Minibinder variants against a Vibrio ishigakensis polyketide cyclase

Target, polyketide cyclase from Vibrio ishigakensis (possibly one domain): MLELGAKELIQSLDNLMYDFDLEKISGFIDHNFAPNAKIQLAHPFETLSNPQALAYEVYQPLLEAVPDLEKRTYISMAGEARGACWVGVAGYYTGSFLEPWLDIPPTGHQMSMRFHEFYRIEDNKVVEVQALWDIPQLMMQAGGLAYGAKSRLGVEPASTSLERWLGSGY

Starting minibinder: MKKKSLEELEKELEEVLEKVEEEGEVTIESMLEAAEILRKMMSKLPSMNTKEFKIVDKAIMNTEGFFAAKAEQQ

Modelled complex:
């Protein structure tokens, strides 16, 4: 019963990411996330300072780089883990990679980035997020194309952006 | 204070997935366990070369595919 309601809550969030409207996502966060919810992504984001940062520090820069961003979820499970109710989702983000993101150079082509995201639910509110995005997948998509083409043409290579990204995560 | 090597993390991930295969069921706990290992692999990105990026991506991809196949059976 509680697990079904939790799964539906996260499905509602995912539905907002079909058209990816930041104002609606921000409103969802205000309404359905605990104000002190712990939001943790893997490198390079780590722990966010507040739940709205998920919208404006994580999703907004990605959406600026990938204006037609879509989230496609194909695993969705609810269950108890570690004495708490969790919803786990996995799938991929996709869209046209048109502007730099995390100093990763754009390819001008379709990108795909796997995600694993886990939401801990208490009293019908998100109290914790643990997310892992497959940024290496995106870096290899960009690095393989950008290095080959730009290096042969003498253009400043994507390696400068990759070096900065790797250093900035430290 | 030594962090686990990428190889050690790969073995730990394999153990989690083997346990899921033996039990025949994907659970949130098993997905979280796998994700924690993958997060540790991701934490090595500032010191990796291109080969290690491919290893981390492959680990994430294989884990996702494994769970997708098992969840579909459930």
């Amino acid at each position: 019963m509680l697990e079904l309601g939790a799964k539906e809550l996260i499905q509602s969030l995912d539905n907002l990411m079909y058209d990816f409207d930041l104002e609606k996502i921000s409103g969802f966060i205000d309404h359905n996330f605990a104000p002190n919810a712990k939001i943790q992504l893997a490198h390079p984001f780590e722990t966010l300072s507040n739940p709205q940062a998920l919208a404006y520090e994580v999703y907004q820069p990605l959406l600026e780089a990938v204006p037609d961003l879509e989230k496609r979820t194909y695993i969705s499970m609810a269950g108890e883990a570690r004495g708490a109710c969790w919803v786990g989702v996995a799938g991929y983000y996709t869209g046209s990679f048109l502007e730099p993101w995390l100093d990763i150079p754009p390819t001008g082509h379709q990108m795909s980035m796997r995600f694993h995201e886990f939401y801990r639910i208490e009293d019908n509110k998100v109290v914790e997020v643990q997310a892992l995005w497959d940024i290496p997948q995106l870096m290899m998509q960009a690095g393989g194309l950008a290095y080959g083409a730009k290096s042969r043409l003498g253009v400043e290579p994507a390696s400068t952006s990759l070096e900065r990204w790797l250093g900035s995560g430290y | 204070m030594k962090k686990k090597s990428l190889e050690e993390l790969e073995k730990e991930l394999e153990e989690v997935l083997e346990k899921v295969e033996e039990e025949g069921e994907v659970t949130i706990e098993s997905m979280l366990e796998a994700a924690e290992i993958l997060r540790k692999m991701m934490s090595k990105l500032p010191s990796m070369n291109t080969k290690e990026f491919k290893i981390v991506d492959k680990a994430i991809m294989n884990t996702e595919g494994f769970f997708a196949a098992k969840a579909e059976q459930q």

All structures and binding outcomes here were computed predictions, not measurements.

The first variant, E36D/L45V, was predicted to hold the target about as tightly as the starting design, which stayed the template. In the binder's second helix, Asp36 kept the salt bridge to target Arg82. The smaller Val45 still met target His43 but no longer reached Pro136 or Trp165, at no apparent cost.

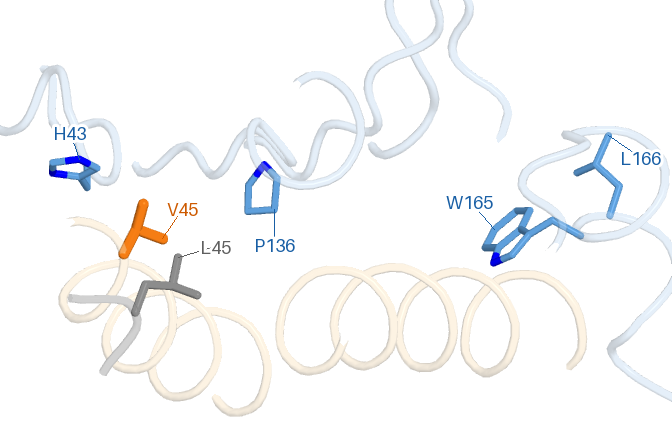
L45V beside target His43, Pro136 and Trp165, with the old side chain gray, the new one orange and target residues blue. The close-ups each come from a single predicted structure, whose polar contacts are dashed; the text goes by what most predictions agree on, which may be fewer bonds.

Under E64M, predicted affinity moved upward, and this variant became the template. Glu64, in the binder's third helix, had hydrogen-bonded to target Tyr74 and His116. Met64 gave up those bonds and lay against target Arg114, Phe115, His116, Leu132 and Asp134. A flexible nonpolar chain may have suited this surface, although the pose also shifted and changed contacts elsewhere.

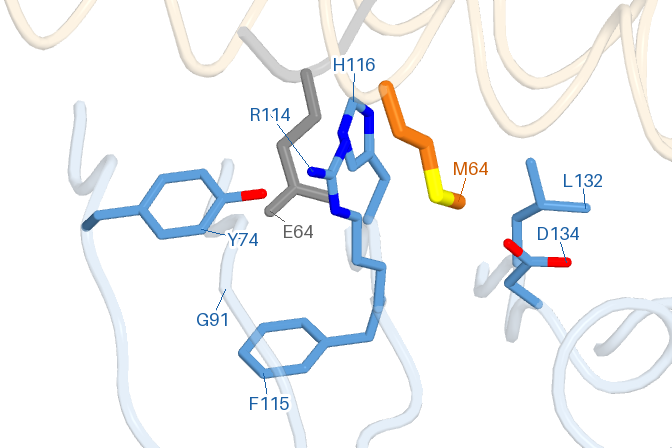
E64M among target Tyr74, Arg114, His116 and Leu132.

In silico, the F53I/F67W variant's affinity improved over the template, which it replaced. Ile53 kept target Pro136 and Met140 but lost the phenylalanine's contacts with Met139 and Leu166. Trp67 only grazed target Ile75 and His116, where Phe67 had rested on His116. These contacts did not explain the gain, and neither swap was tested alone.

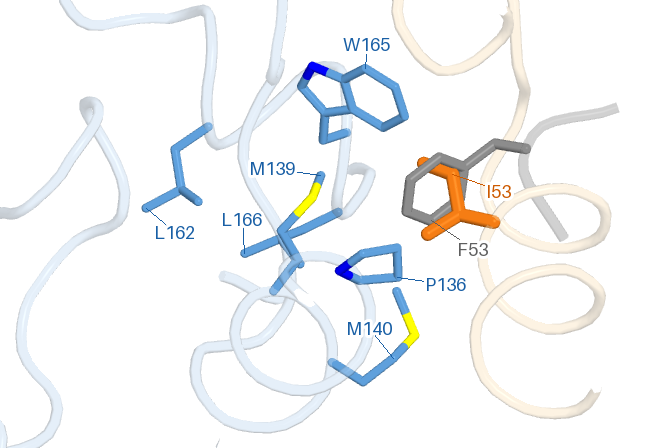
F53I near target Pro136, Met139, Met140 and Leu166.

With A35H/M64E/A71L, the target was expected to be held more tightly, and all three swaps were carried forward. His35 extended the alanine's contact with target Phe118 to Gln130, Ala131 and Leu132. Leu71 reached target Met77, whereas Ala71 had had no steady partner. The restored Glu64 again hydrogen-bonded to target Tyr74 and His116. Larger side chains may have filled spare room, but the credit could not be divided, so this did not show that glutamate beat methionine.

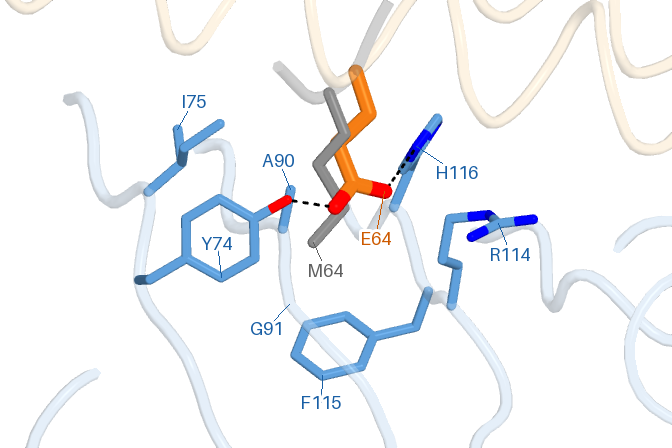
M64E beside target Tyr74, Ala90, Arg114 and His116.

Under H35S/M48L, modelled affinity hardly moved, and the template stayed. Ser35 kept only target Phe118, while binder position 48, in a loop, made no steady contact as methionine or leucine. The histidine's wider reach therefore seemed dispensable.

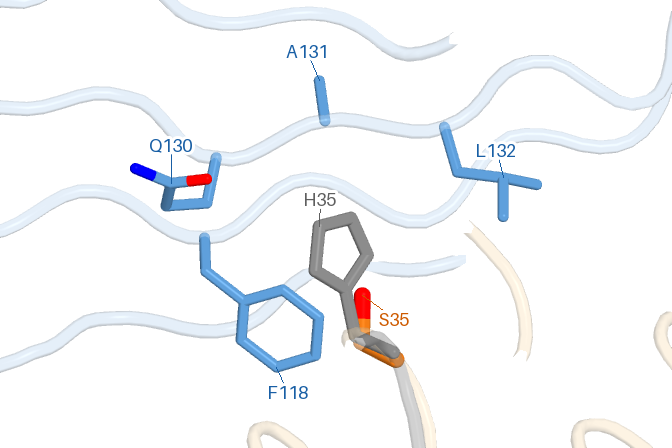
H35S facing target Phe118, Gln130, Ala131 and Leu132.

The K54E/D57N variant's computed affinity was on par with the template, so it was set aside. Binder position 54 touched target Met140 with either charge. Asp57 had formed a salt bridge with target Arg114 while sitting near the like-charged Asp134. Neutral Asn57 lost the bridge but hydrogen-bonded to Asp134, so lost attraction and relieved repulsion may have cancelled.

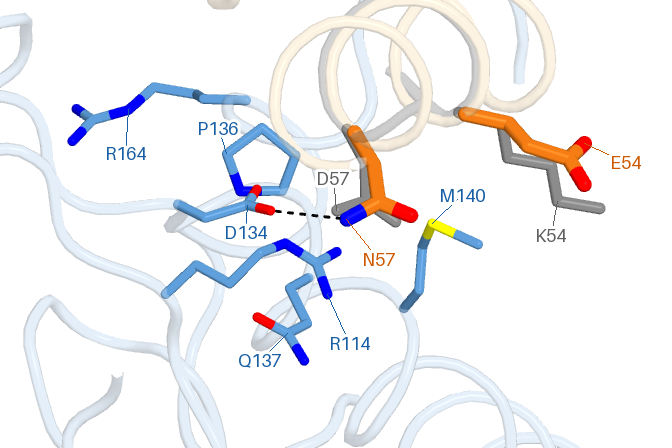
D57N and K54E near target Arg114, Asp134 and Met140.

With E29F/R39N, the target was predicted to be held about equally tightly, and neither swap was kept. Phe29 lay against target Ala81 and Arg82, without the glutamate's salt bridge and hydrogen bond to Arg82. Asn39 kept target Ala42 but lost Gln40 and the arginine's salt bridge to Glu46. Neither charge pair appeared essential.

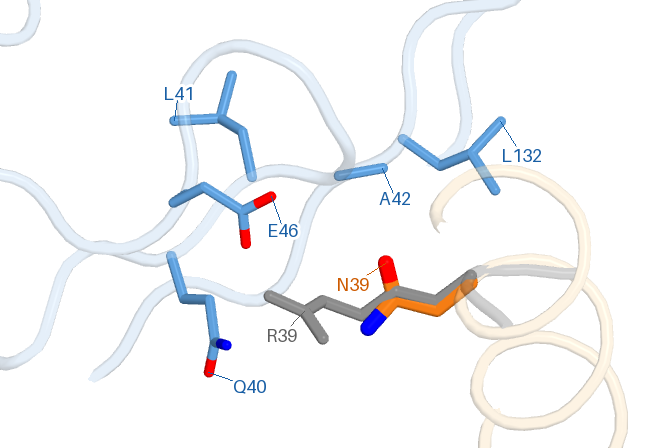
R39N beside target Gln40, Ala42 and Glu46.

Under I28L/L45I/V56D, predicted affinity fell steeply, and the template stood. Leu28 kept most of the isoleucine's site on the target, from Met77 to Gly79 and Trp86, but traded Ala81 for Phe118. Ile45 still met target His43 and Pro136. Asp56 put a charge against target Pro136, where valine had been. Shielding a carboxylate from water is costly, making V56D a plausible cause, though a poorer fit at binder position 28 could also have contributed.

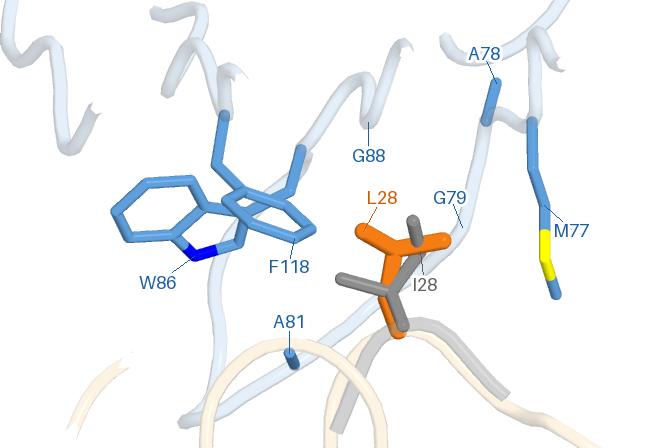
I28L among target Met77, Ala81, Trp86 and Phe118.

In silico, the I53V/A68L variant's affinity matched the template, which was retained. Val53 stayed on target Pro136 and exchanged Met140 for Trp165. Leu68 settled against target Tyr74 and Ile75, which the alanine had only brushed, yet the pair brought no net benefit.

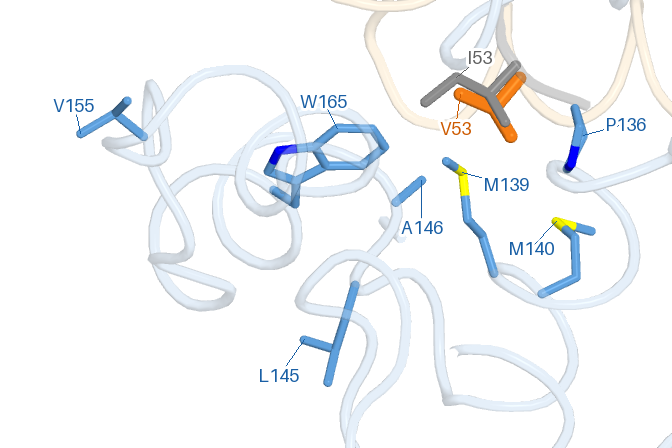
I53V near target Pro136, Met140 and Trp165.

T50S was expected to leave the hold on the target essentially unchanged and was not adopted. Thr50, in the binder's third helix, had scarcely reached target Met140, and Ser50 had no steady contact, so the missing methyl group probably mattered little.

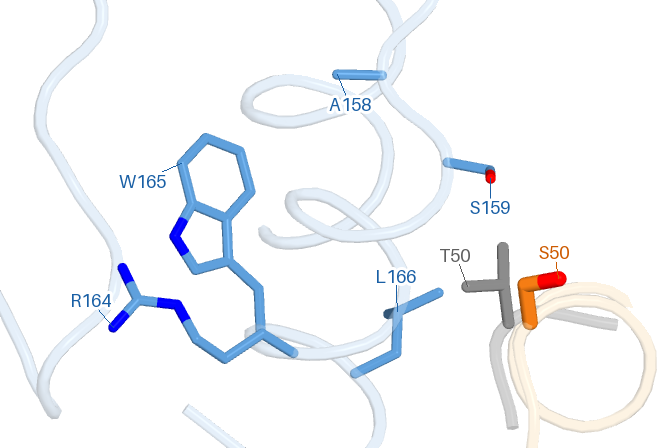
T50S with target Arg164, Trp165 and Leu166.

Under L32E, computed affinity stayed level, as did the template's sequence. Like the leucine, Glu32 lay against target Trp86 and Phe118, and it turned the contact with Arg82 into a salt bridge. Binder Ile28 and Glu29 both lost target Ala81, however. The neighbouring arginine may have made a charge tolerable on this aromatic patch.

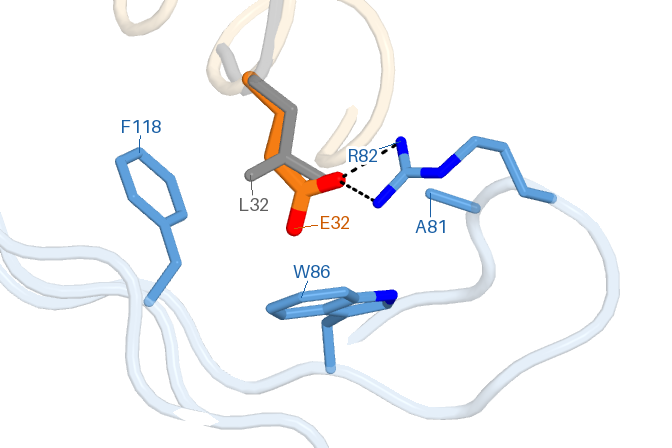
L32E beside target Arg82, Trp86 and Phe118.

The L38I/I60V variant's modelled affinity was comparable to the template's, and it went no further. Ile38 met target Leu132 more fully than the leucine had. Val60 kept target Leu132 and Asp134 and added Arg114 and His116, while binder Met42 lost target Pro136. These conservative swaps seemed merely to redistribute contacts.

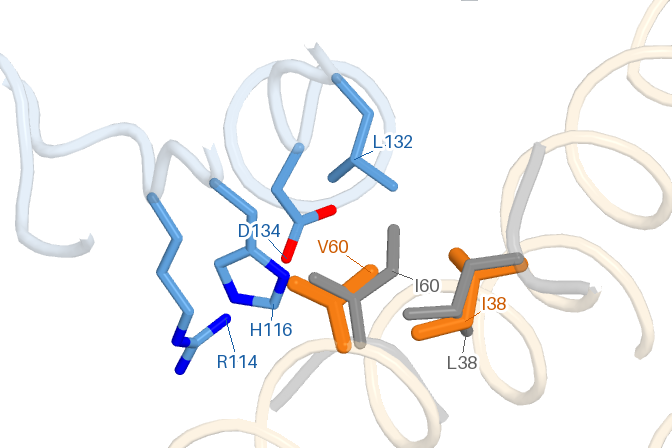
I60V and L38I around target Arg114, His116, Leu132 and Asp134.

With R39K, the target was predicted to be held about as firmly, so the template kept its arginine. Despite its positive charge, Lys39 lost the salt bridge to target Glu46, along with Gln40, and touched only Ala42. Binder Glu29 and Glu36 also lost their bridges to target Arg82, suggesting that these pairs contributed little.

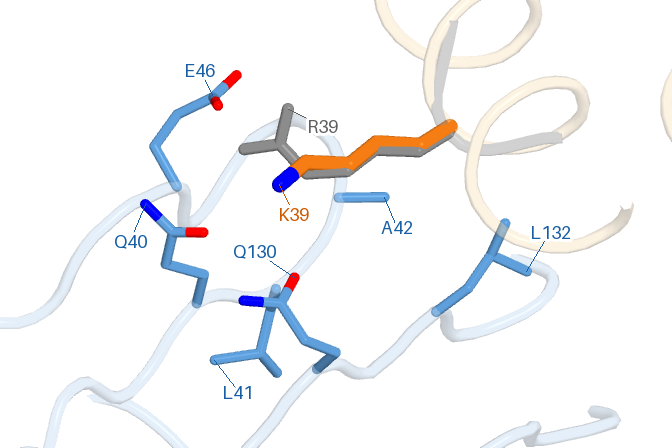
R39K near target Gln40, Ala42 and Glu46.

Under R39Y, predicted affinity again showed no real movement, and the swap was dropped. Tyr39 lay along target Gln40, Leu41 and Ala42, without the bridge to Glu46. Arginine, asparagine, lysine and tyrosine all reached Ala42, and this binder position appeared to need no particular chemistry.

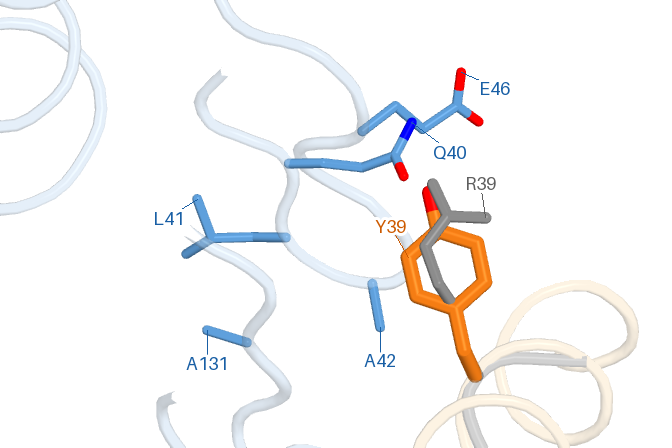
R39Y beside target Gln40, Leu41, Ala42 and Glu46, with the old binder laid onto the new pose.

In silico, the I28Y variant's affinity declined relative to the template, which remained. Tyr28 hydrogen-bonded to the backbone of target Met77 and Ala78 and reached Phe118, but lost Ala81 and Trp86. Binder Glu29 also lost target Ala81 and its hydrogen bond to the Arg82 backbone. The site probably favored isoleucine's shape over extra polar bonds, consistent with Leu28 also having missed Ala81.

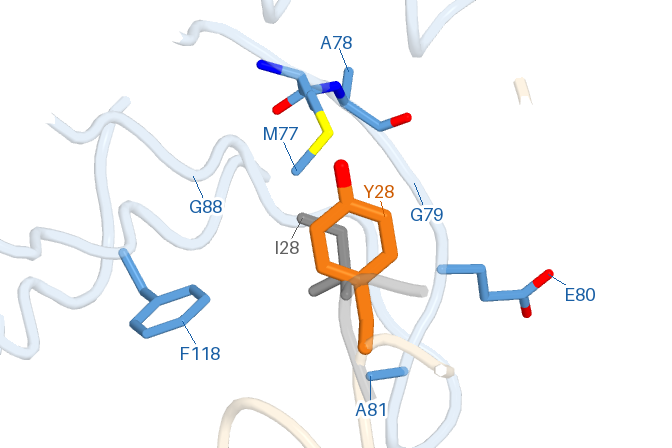
I28Y among target Met77, Ala78, Ala81 and Phe118.

With M31P/L45Y, the target was expected to be held more weakly, and the template was unchanged. Pro31 kept the methionine's partners, target Met77 and Phe118, but proline lacks a backbone NH and may have distorted the binder's second helix. Tyr45 added target Met139 and Trp165 to His43 and Pro136, while binder Val56 lost Pro136, perhaps through crowding. Either swap could have been responsible.

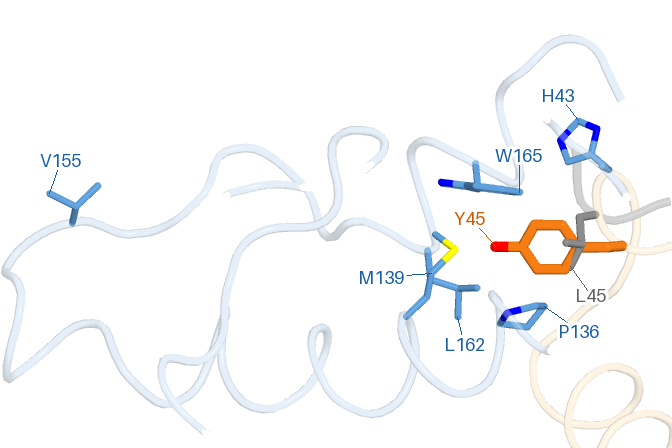
L45Y near target His43, Pro136, Met139 and Trp165.

The best design overall was the A35H/M64E/A71L variant, which differed from the start by A35H/F53I/F67W/A71L, position 64 having returned to glutamate. It was predicted to bind far better than the starting design, with a confidently modelled interface.

Final minibinder: MKKKSLEELEKELEEVLEKVEEEGEVTIESMLEAHEILRKMMSKLPSMNTKEIKIVDKAIMNTEGFWAAKLEQQ

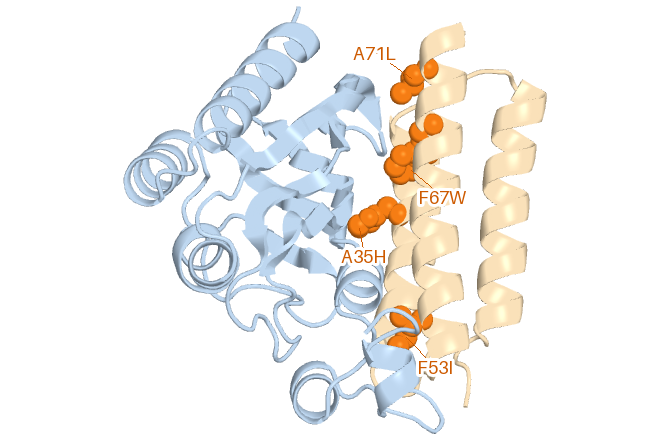
The final complex, with the target pale blue, the binder pale orange and side chains that differ from the start as orange spheres.

Overall, the predictions favored two binder helices laying mostly nonpolar side chains across the target's strands and the helix bearing Pro136. The clearest preference was for isoleucine at binder position 28, against target Met77 to Ala81 and Trp86. The best design also placed binder Met31, Leu32, His35 and Trp67 around target Phe118, Leu71 on Met77, and Met42 and Ile60 on Leu132. Around target Pro136, aliphatic side chains at binder positions 45, 53 and 56 appeared suitable. Binder position 64, facing target Arg114 and His116, accepted methionine or hydrogen-bonding glutamate, while the salt bridges from binder positions 29, 36, 39 and 57 looked optional. The predictions argued against tyrosine at binder position 28 and, less certainly because the swaps came in combinations, against leucine there, a charge at 56, proline at 31 and a bulky ring at 45.